Designing a nanobody against a GIY-YIG domain-containing protein

The starting design is a nanobody (VHH) of 119 residues, modelled against the GIY-YIG domain-containing protein of Sediminibacterium sp. KACHI17, with its CDR3 lying along one of the target's strands.

Target sequence, possibly a single domain of the protein: MAYYVYIIQSLSDNSFYKGFTESPLQRLAQHNNKESNFTSKKTPWKLVYVEELVSEKEALIREKNLKKAMVERIESLIMHPKNIINHFQ

Starting nanobody: QVQLQESGGGLVQAGGSLRLSCAASGSTSGIQGMGWYRQAPGKLRELVAAITKRGYITYADSVKGRFTISRDNAKNTVYLQMNSLKAEDTAVYYCNAAAFPGLIIRLYWGQGTQVTVSS

Co-folded model of the target and the binder:
Amino acid sequence: MAYYVYIIQSLSDNSFYKGFTESPLQRLAQHNNKESNFTSKKTPWKLVYVEELVSEKEALIREKNLKKAMVERIESLIMHPKNIINHFQ
Amino acid sequence: QVQLQESGGGLVQAGGSLRLSCAASGSTSGIQGMGWYRQAPGKLRELVAAITKRGYITYADSVKGRFTISRDNAKNTVYLQMNSLKAEDTAVYYCNAAAFPGLIIRLYWGQGTQVTVSS
């Protein structure tokens, strides 16, 4: 079973939201269908970053670290080879 | 879709300069950033420099003060000016771009251009 950390960016105010999931495309759809209270006020969202982790524990640790990252770091991660976004269509 | 065309690589003496170019074509209006990565034999591909649509620029520590990334938006082209070249700069340099055709970002990579620095 694969675990992913992901980053979405709001089209309404350009803010970032970070999470983890087993299904990045399904989770993006849930955010855009307003199925999460925190993100429903800033729809629509774009999926900008996906990284695979070996376990849920590692995904939680990575998510916590991403939540501390400055915007410049996030923008750099989007361009980074570890971003496996191209695996998701 | 986005296509990337790199140029400007070659053989240069240590202390010399090169200017790399990467022209983007196709669906370029959605480009959110472009950058340069390099890979030497036996090493991982590493960041050299990147520039975002908003103009935020990042450099690897090893190239700060020697390399400059710049952008010509009219030509959808990014440049890497490489000065004071060292043997350790020898690598294949890859251009990349991040772009939105929809609600999921896409990463595009060029074929790479060889830079060889001789002493």

Numbering is sequential along each chain and follows no antibody scheme. All structures and binding effects here are computed, and none is measured.

In CDR3, L103 and I105 pair backbone to backbone with target L47, while I104, I105 and L107 gather around target I85. Binder Y37 and N96 hydrogen-bond to the backbone of target M79, and framework residues Y37 and W109 rest against target P81. CDR2 meets the target's helical residues E72 and E75. Every substitution below is in the nanobody and is made on the parent, meaning the best design so far.

Q32, in CDR1, only grazes target K46. What is the expected affinity change for Q32N? A decrease, so the parent stays. The model finds no reliable pose for this design. Asparagine keeps the amide on a shorter side chain, and so marginal a contact does not explain the loss.

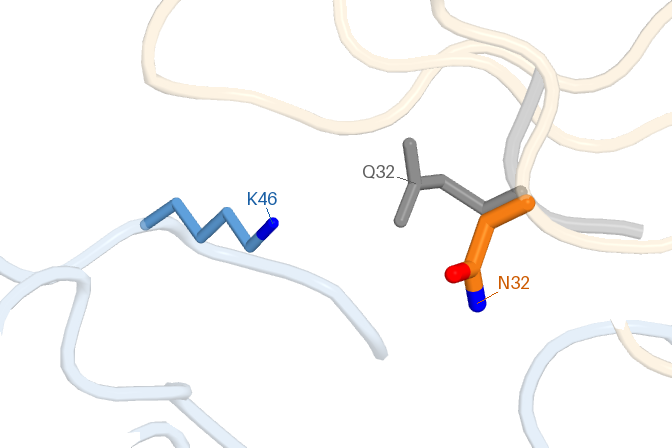
Q32N beside target K46, with the old side chain in gray, the new one in orange and target residues in blue. Dashes in these pictures mark polar contacts in a single prediction; only those that persist from model to model count as bonds in the text.

Y56 in CDR2 lies against target E72, and I105 in CDR3 pairs with target L47 while touching V48 and I85. How does Y56V+I105Y compare with the parent in predicted affinity? It falls far short, with no dependable pose. Valine may be too short to reach the glutamate, or tyrosine too bulky beside the strand, but the two effects cannot be separated.

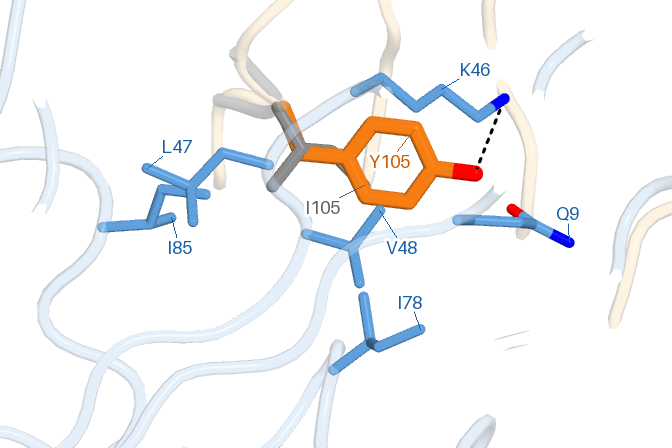
I105Y among target K46, L47, V48, I78 and I85.

R54 in CDR2 forms a salt bridge with target E75, and A98 in CDR3 brushes target I78 and M79. Would I regret ordering R54K+A98L? Probably, since predicted binding is much worse and the complex cannot be placed with confidence. Lysine keeps the charge but changes the hydrogen-bonding geometry, and leucine may need more room than alanine leaves. Either could be responsible.

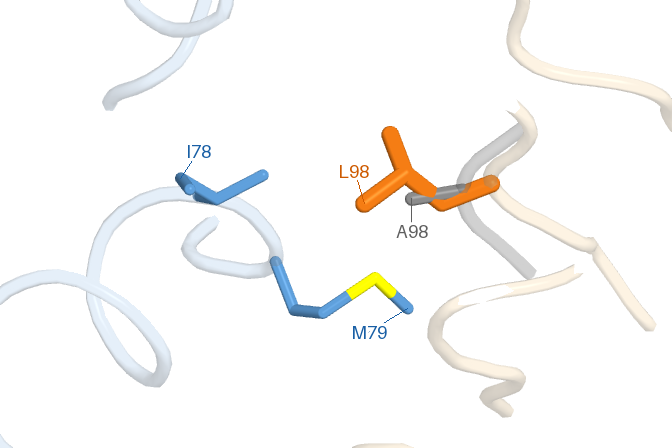
A98L next to target I78 and M79.

M34, in CDR1, has only a faint contact with target M79. What change in affinity is expected from M34F? None to speak of, and the parent is kept. Phenylalanine is just as distant a neighbor of M79, although binder R106 gains a hydrogen bond to target Q89. This position usually faces the nanobody's core, which may be why the swap matters little.

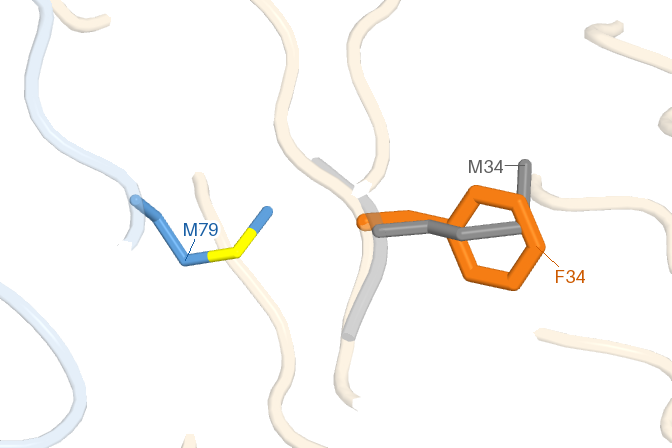
M34F and target M79.

G33 in CDR1 skims target M79, while R106 in CDR3 hydrogen-bonds to the backbone of target I85 and F88 and leans on Q89. Where does G33D+R106T stand against the parent? Its predicted affinity is far lower, and no convincing pose emerges. Aspartate brings a charge near a greasy methionine, and threonine lacks arginine's reach, so both are plausible causes.

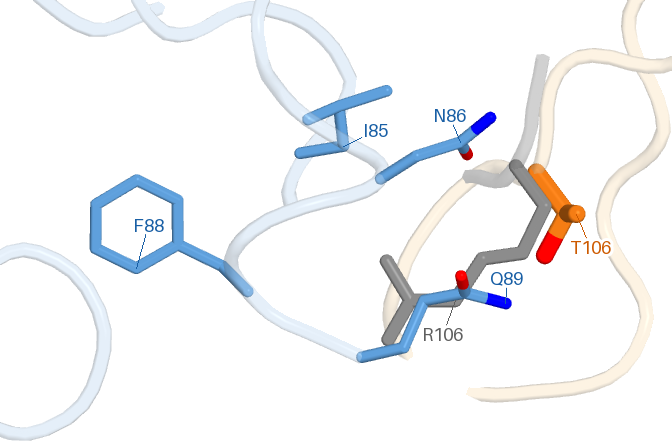
R106T with target I85, N86, F88 and Q89.

Binder Y56 rests on target E72. Is Y56W an order I would regret? Not really, as predicted binding is about the same, though the design does not displace the parent. Tryptophan lies on E72 too, and its larger ring apparently finds nothing more to use.

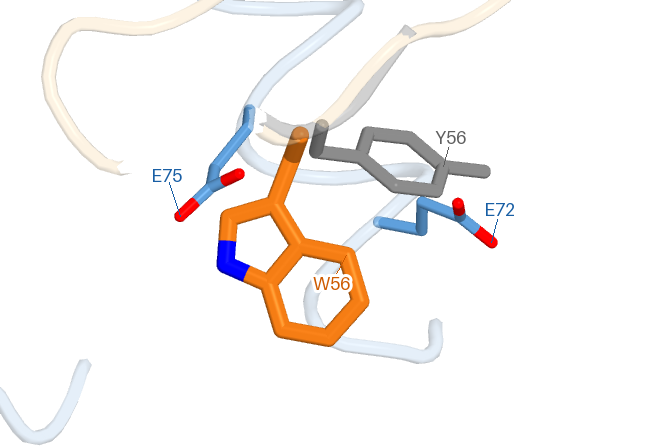
Y56W beside target E72 and E75.

Y56F removes the hydroxyl from that same tyrosine over target E72. What should happen to the computed affinity? Very little, and tyrosine stays. Phenylalanine preserves the contact. Together with tryptophan, it suggests that the ring does the work here and the hydroxyl is dispensable.

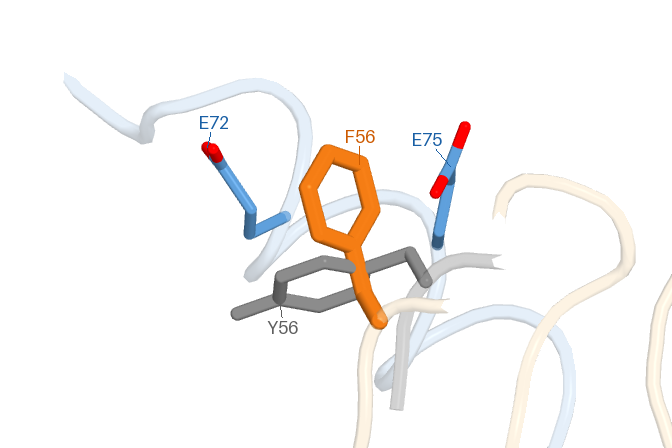
Y56F beside target E72 and E75.

G30 in CDR1 has no lasting contact with the target. L107 in CDR3 sits against target N83 and I85, and its backbone hydrogen-bonds to N86. How does G30D+L107R compare with the parent in modelled affinity? It outperforms it by a wide margin and becomes the new parent.

R107 keeps the contacts with target I85 and N86, lies along M79, and adds hydrogen bonds to the backbone of M79 and H80. Elsewhere, binder L47 settles on target P81, A50 on M79 and R54 on E75, while binder N96 loses its hydrogen bond to M79. Arginine's long stem and hydrogen-donating tip plausibly suit a site that combines hydrophobic side chains with exposed backbone carbonyls. D30 still makes no steady contact, so R107 is the likelier cause, but neither substitution is tested alone.

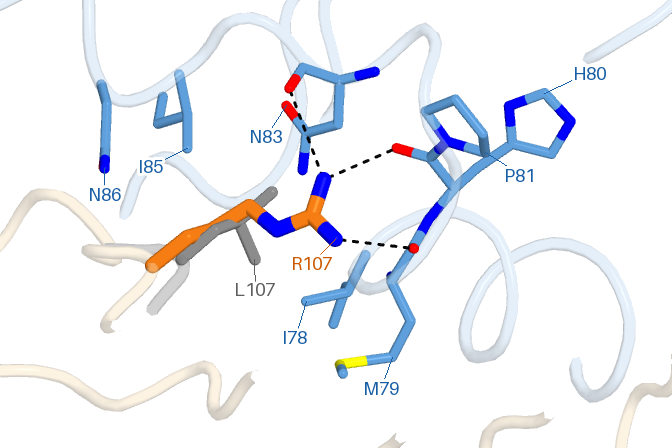
L107R among target M79, H80, N83, I85 and N86.

In this parent, binder R54 both presses against target E75 and forms a salt bridge with it. Would R54H be a regrettable order? No, predicted binding improves, and the design becomes the parent. H54 stays against E75 and hydrogen-bonds to it through both backbone and side chain, though binder N96 slips off target M79. A compact, well-placed polar group seems to serve this glutamate better than a long, flexible charged one.

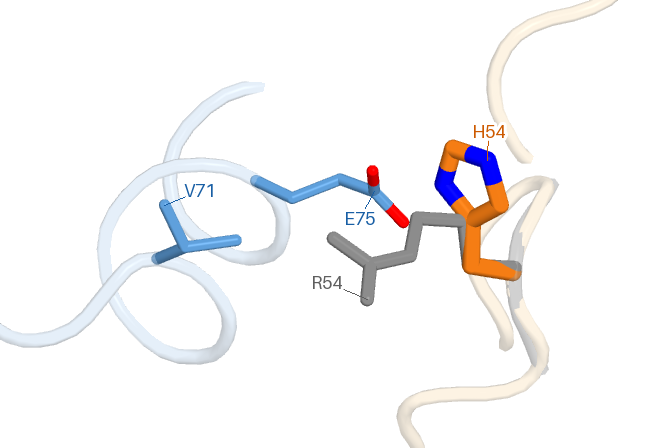
R54H near target V71 and E75.

In CDR3, F100 covers target K46 and V48, and R107 now hydrogen-bonds to the backbone of target M79, H80 and N83. What is the expected affinity change for F100R+R107K? A large decrease, so both are discarded. R100 touches target L11 and K46 but leaves V48, and its positive charge sits close to that of K46. K107 keeps the bonds to H80, N83 and N86 but loses the M79 bond and the I85 contact. CDR2 also loosens, with T52 leaving target S76 and H54 losing its backbone bond to E75. Charge repulsion and lysine's smaller tip may both contribute.

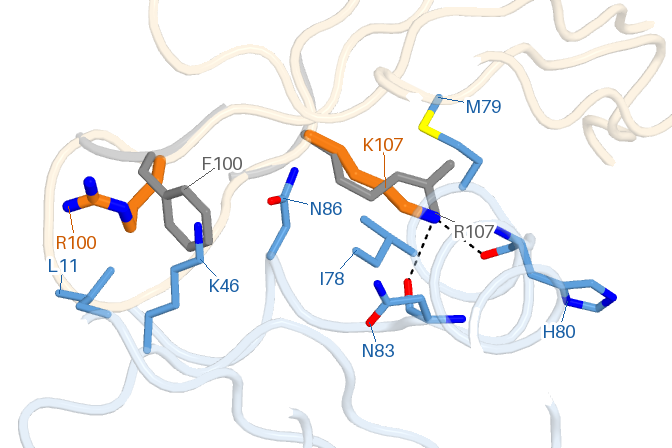
F100R+R107K with target L11, K46, M79, H80 and N83.

Binder G33 lies at the edge of target M79, and Y56 now spans target E72 and E75. How does G33Y+Y56H measure up in predicted affinity? It falls well below the parent and has no trustworthy pose. A tyrosine may not fit where glycine was, and histidine offers a smaller, more polar ring at 56. The design cannot tell us which matters more.

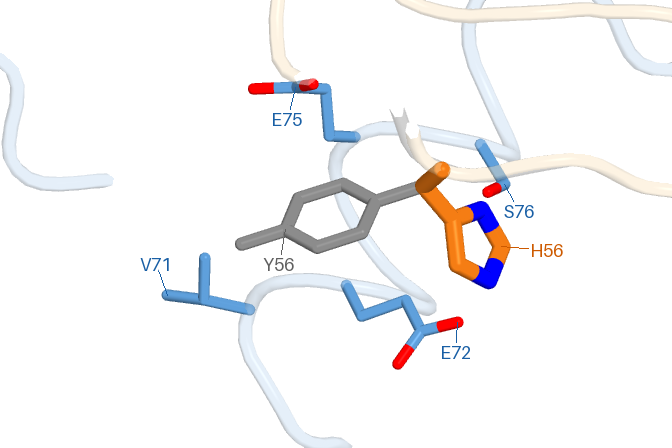
Y56H laid onto the parent's pose, near target E72, E75 and S76.

I104, in CDR3, nestles against target L25, L47 and I85. Would I be sorry to have ordered I104V? Not really, because computed binding is essentially unchanged, and the parent stays. Valine no longer reaches L25 but keeps L47 and I85, which appear to be enough for a branched hydrophobic residue here.

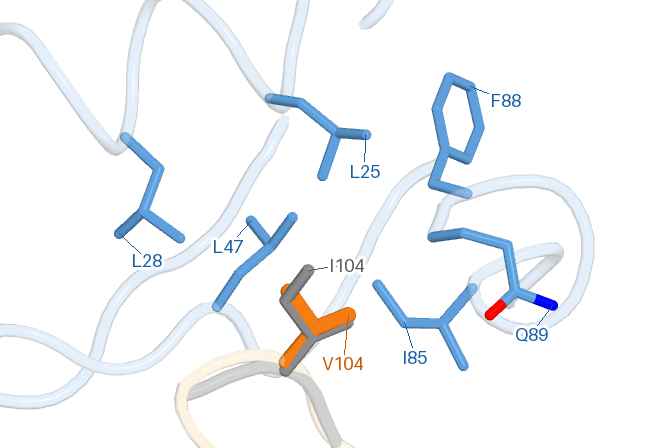
I104V among target L25, L28, L47 and I85.

G35 in CDR1 just reaches target M79, while Y56 lies over target E72 and E75. What affinity change is expected for G35E+Y56H? A steep drop, again without a reliable pose. Glutamate could crowd M79 and bury a charge. However, Y56H also appears in the previous poorly scoring pair, so the glycine substitution cannot be singled out.

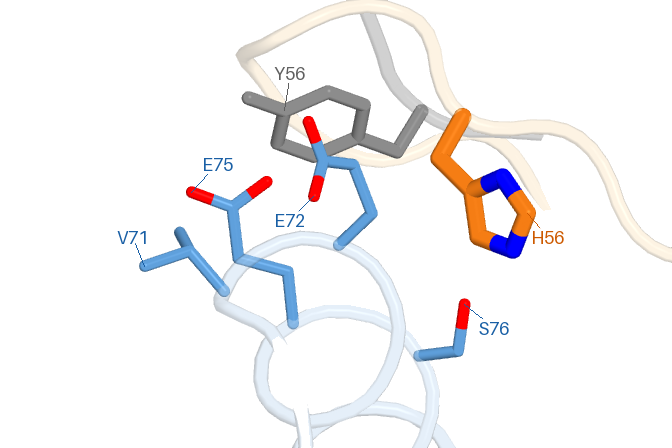
Y56H with target V71, E72, E75 and S76.

Binder F100 rests on target K46 and V48. How does F100Q compare with the parent in predicted affinity? It matches it closely and is not carried forward. Glutamine keeps the K46 contact and gives up V48, so an aromatic ring seems optional. This suggests that the loss with F100R+R107K came from the added charge, the change at 107, or both.

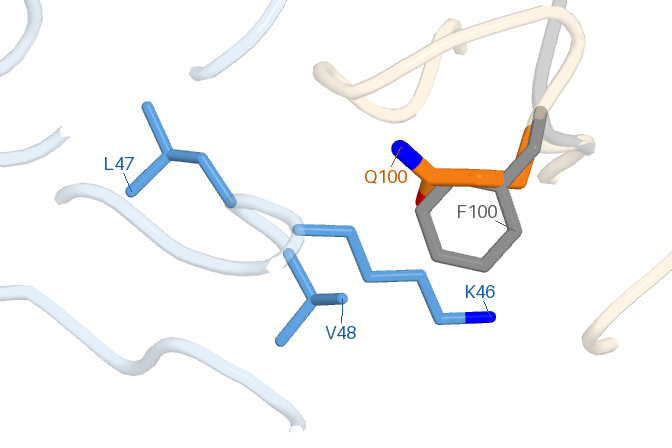
F100Q beside target K46, L47 and V48.

Binder I105 pairs with the backbone of target L47 and, in this parent, fits against V48, I78 and I85. Is I105L something I would regret ordering? No, it improves predicted binding and takes over as the parent. Leucine has the same partners as isoleucine. Binder N96 returns to target M79, while R106 loses its bond to the backbone of target F88. The contacts do not clearly explain the gain, though moving the branch point outward may give a better fit.

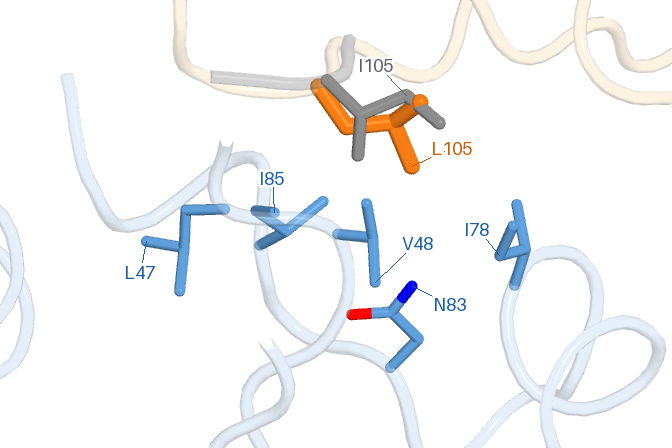
I105L among target L47, V48, I78 and I85.

T52, in CDR2, touches target E75 and hydrogen-bonds to it. What is the expected affinity change for T52K? A large decrease, leaving the parent in place. The model cannot settle on a pose. Although lysine complements the glutamate's charge, it is probably too long for a spot where threonine already makes contact.

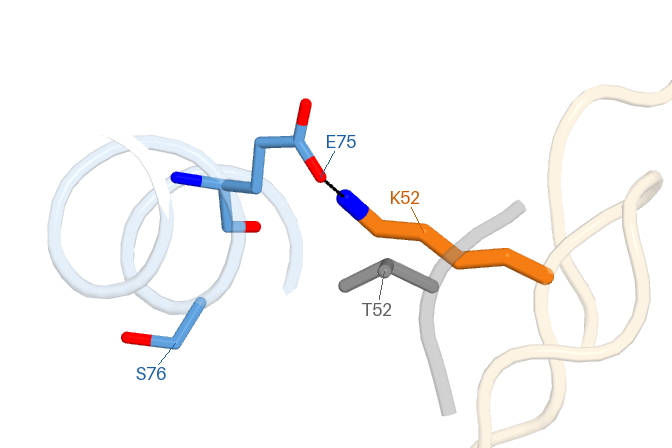
T52K next to target E75 and S76.

Binder Y56 covers target E72 and E75, and R107 bonds to the target backbone at M79, H80 and N83. How does Y56H+R107S compare with the parent in modelled affinity? It falls far short and is dropped. H56 hardly reaches E72, and S107 retains only hydrogen bonds to N86. Binder Y37 also loses its packing on target P81, and T52 lets go of E75. Shortening both side chains seems to loosen the wider interface, with each one's share unknown.

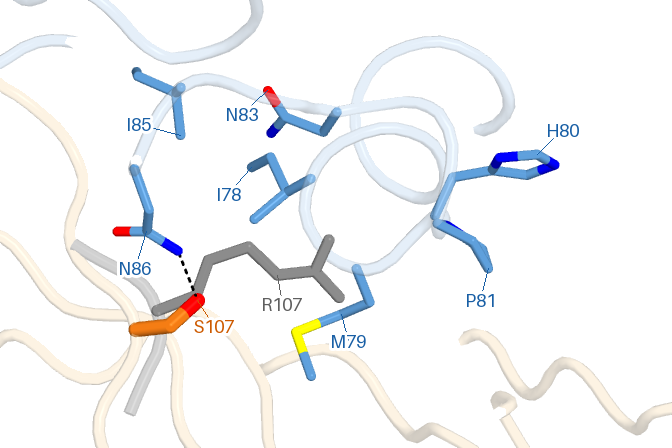
R107S among target M79, H80, N83, I85 and N86.

The best design overall is G30D+R54H+I105L+L107R, which has a confidently modelled interface and is predicted to bind far better than the start.

Final nanobody: QVQLQESGGGLVQAGGSLRLSCAASGSTSDIQGMGWYRQAPGKLRELVAAITKHGYITYADSVKGRFTISRDNAKNTVYLQMNSLKAEDTAVYYCNAAAFPGLILRRYWGQGTQVTVSS

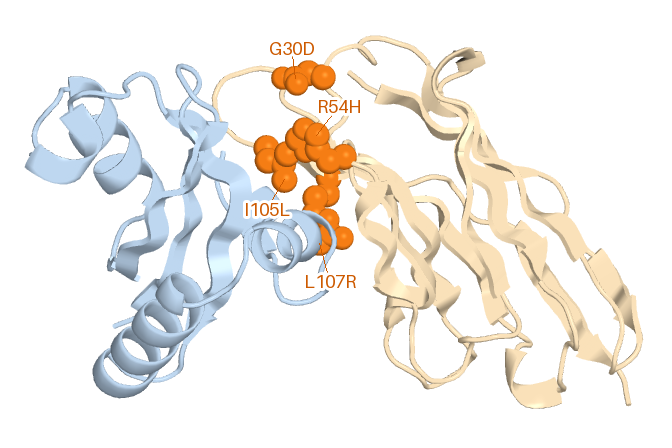
The final complex, with the target in pale blue, the nanobody in pale orange and the side chains that differ from the start as orange spheres.

The predictions favor a CDR3 that pairs with the backbone of target L47 through positions 103 and 105 and covers the hydrophobic patch around target V48, I78 and I85. Leucine is preferred to isoleucine at binder 105, and isoleucine or valine serves at 104. They also favor arginine at 107, reaching the target backbone from M79 to N83, although every change there comes with a second substitution. Binder Y37, L47, A50 and N96 complete the surface around target M79 and P81.

Facing target E72 and E75, the predictions favor threonine at binder 52, histidine at 54, and tyrosine, phenylalanine or tryptophan at 56. Position 100 accepts phenylalanine or glutamine. They count against lysine at 52 and asparagine at 32. On the weaker evidence of paired substitutions, they also discourage a positive charge beside target K46, larger residues at binder 33, 35 or 98, tyrosine at 105, and shorter side chains at 56, 106 or 107.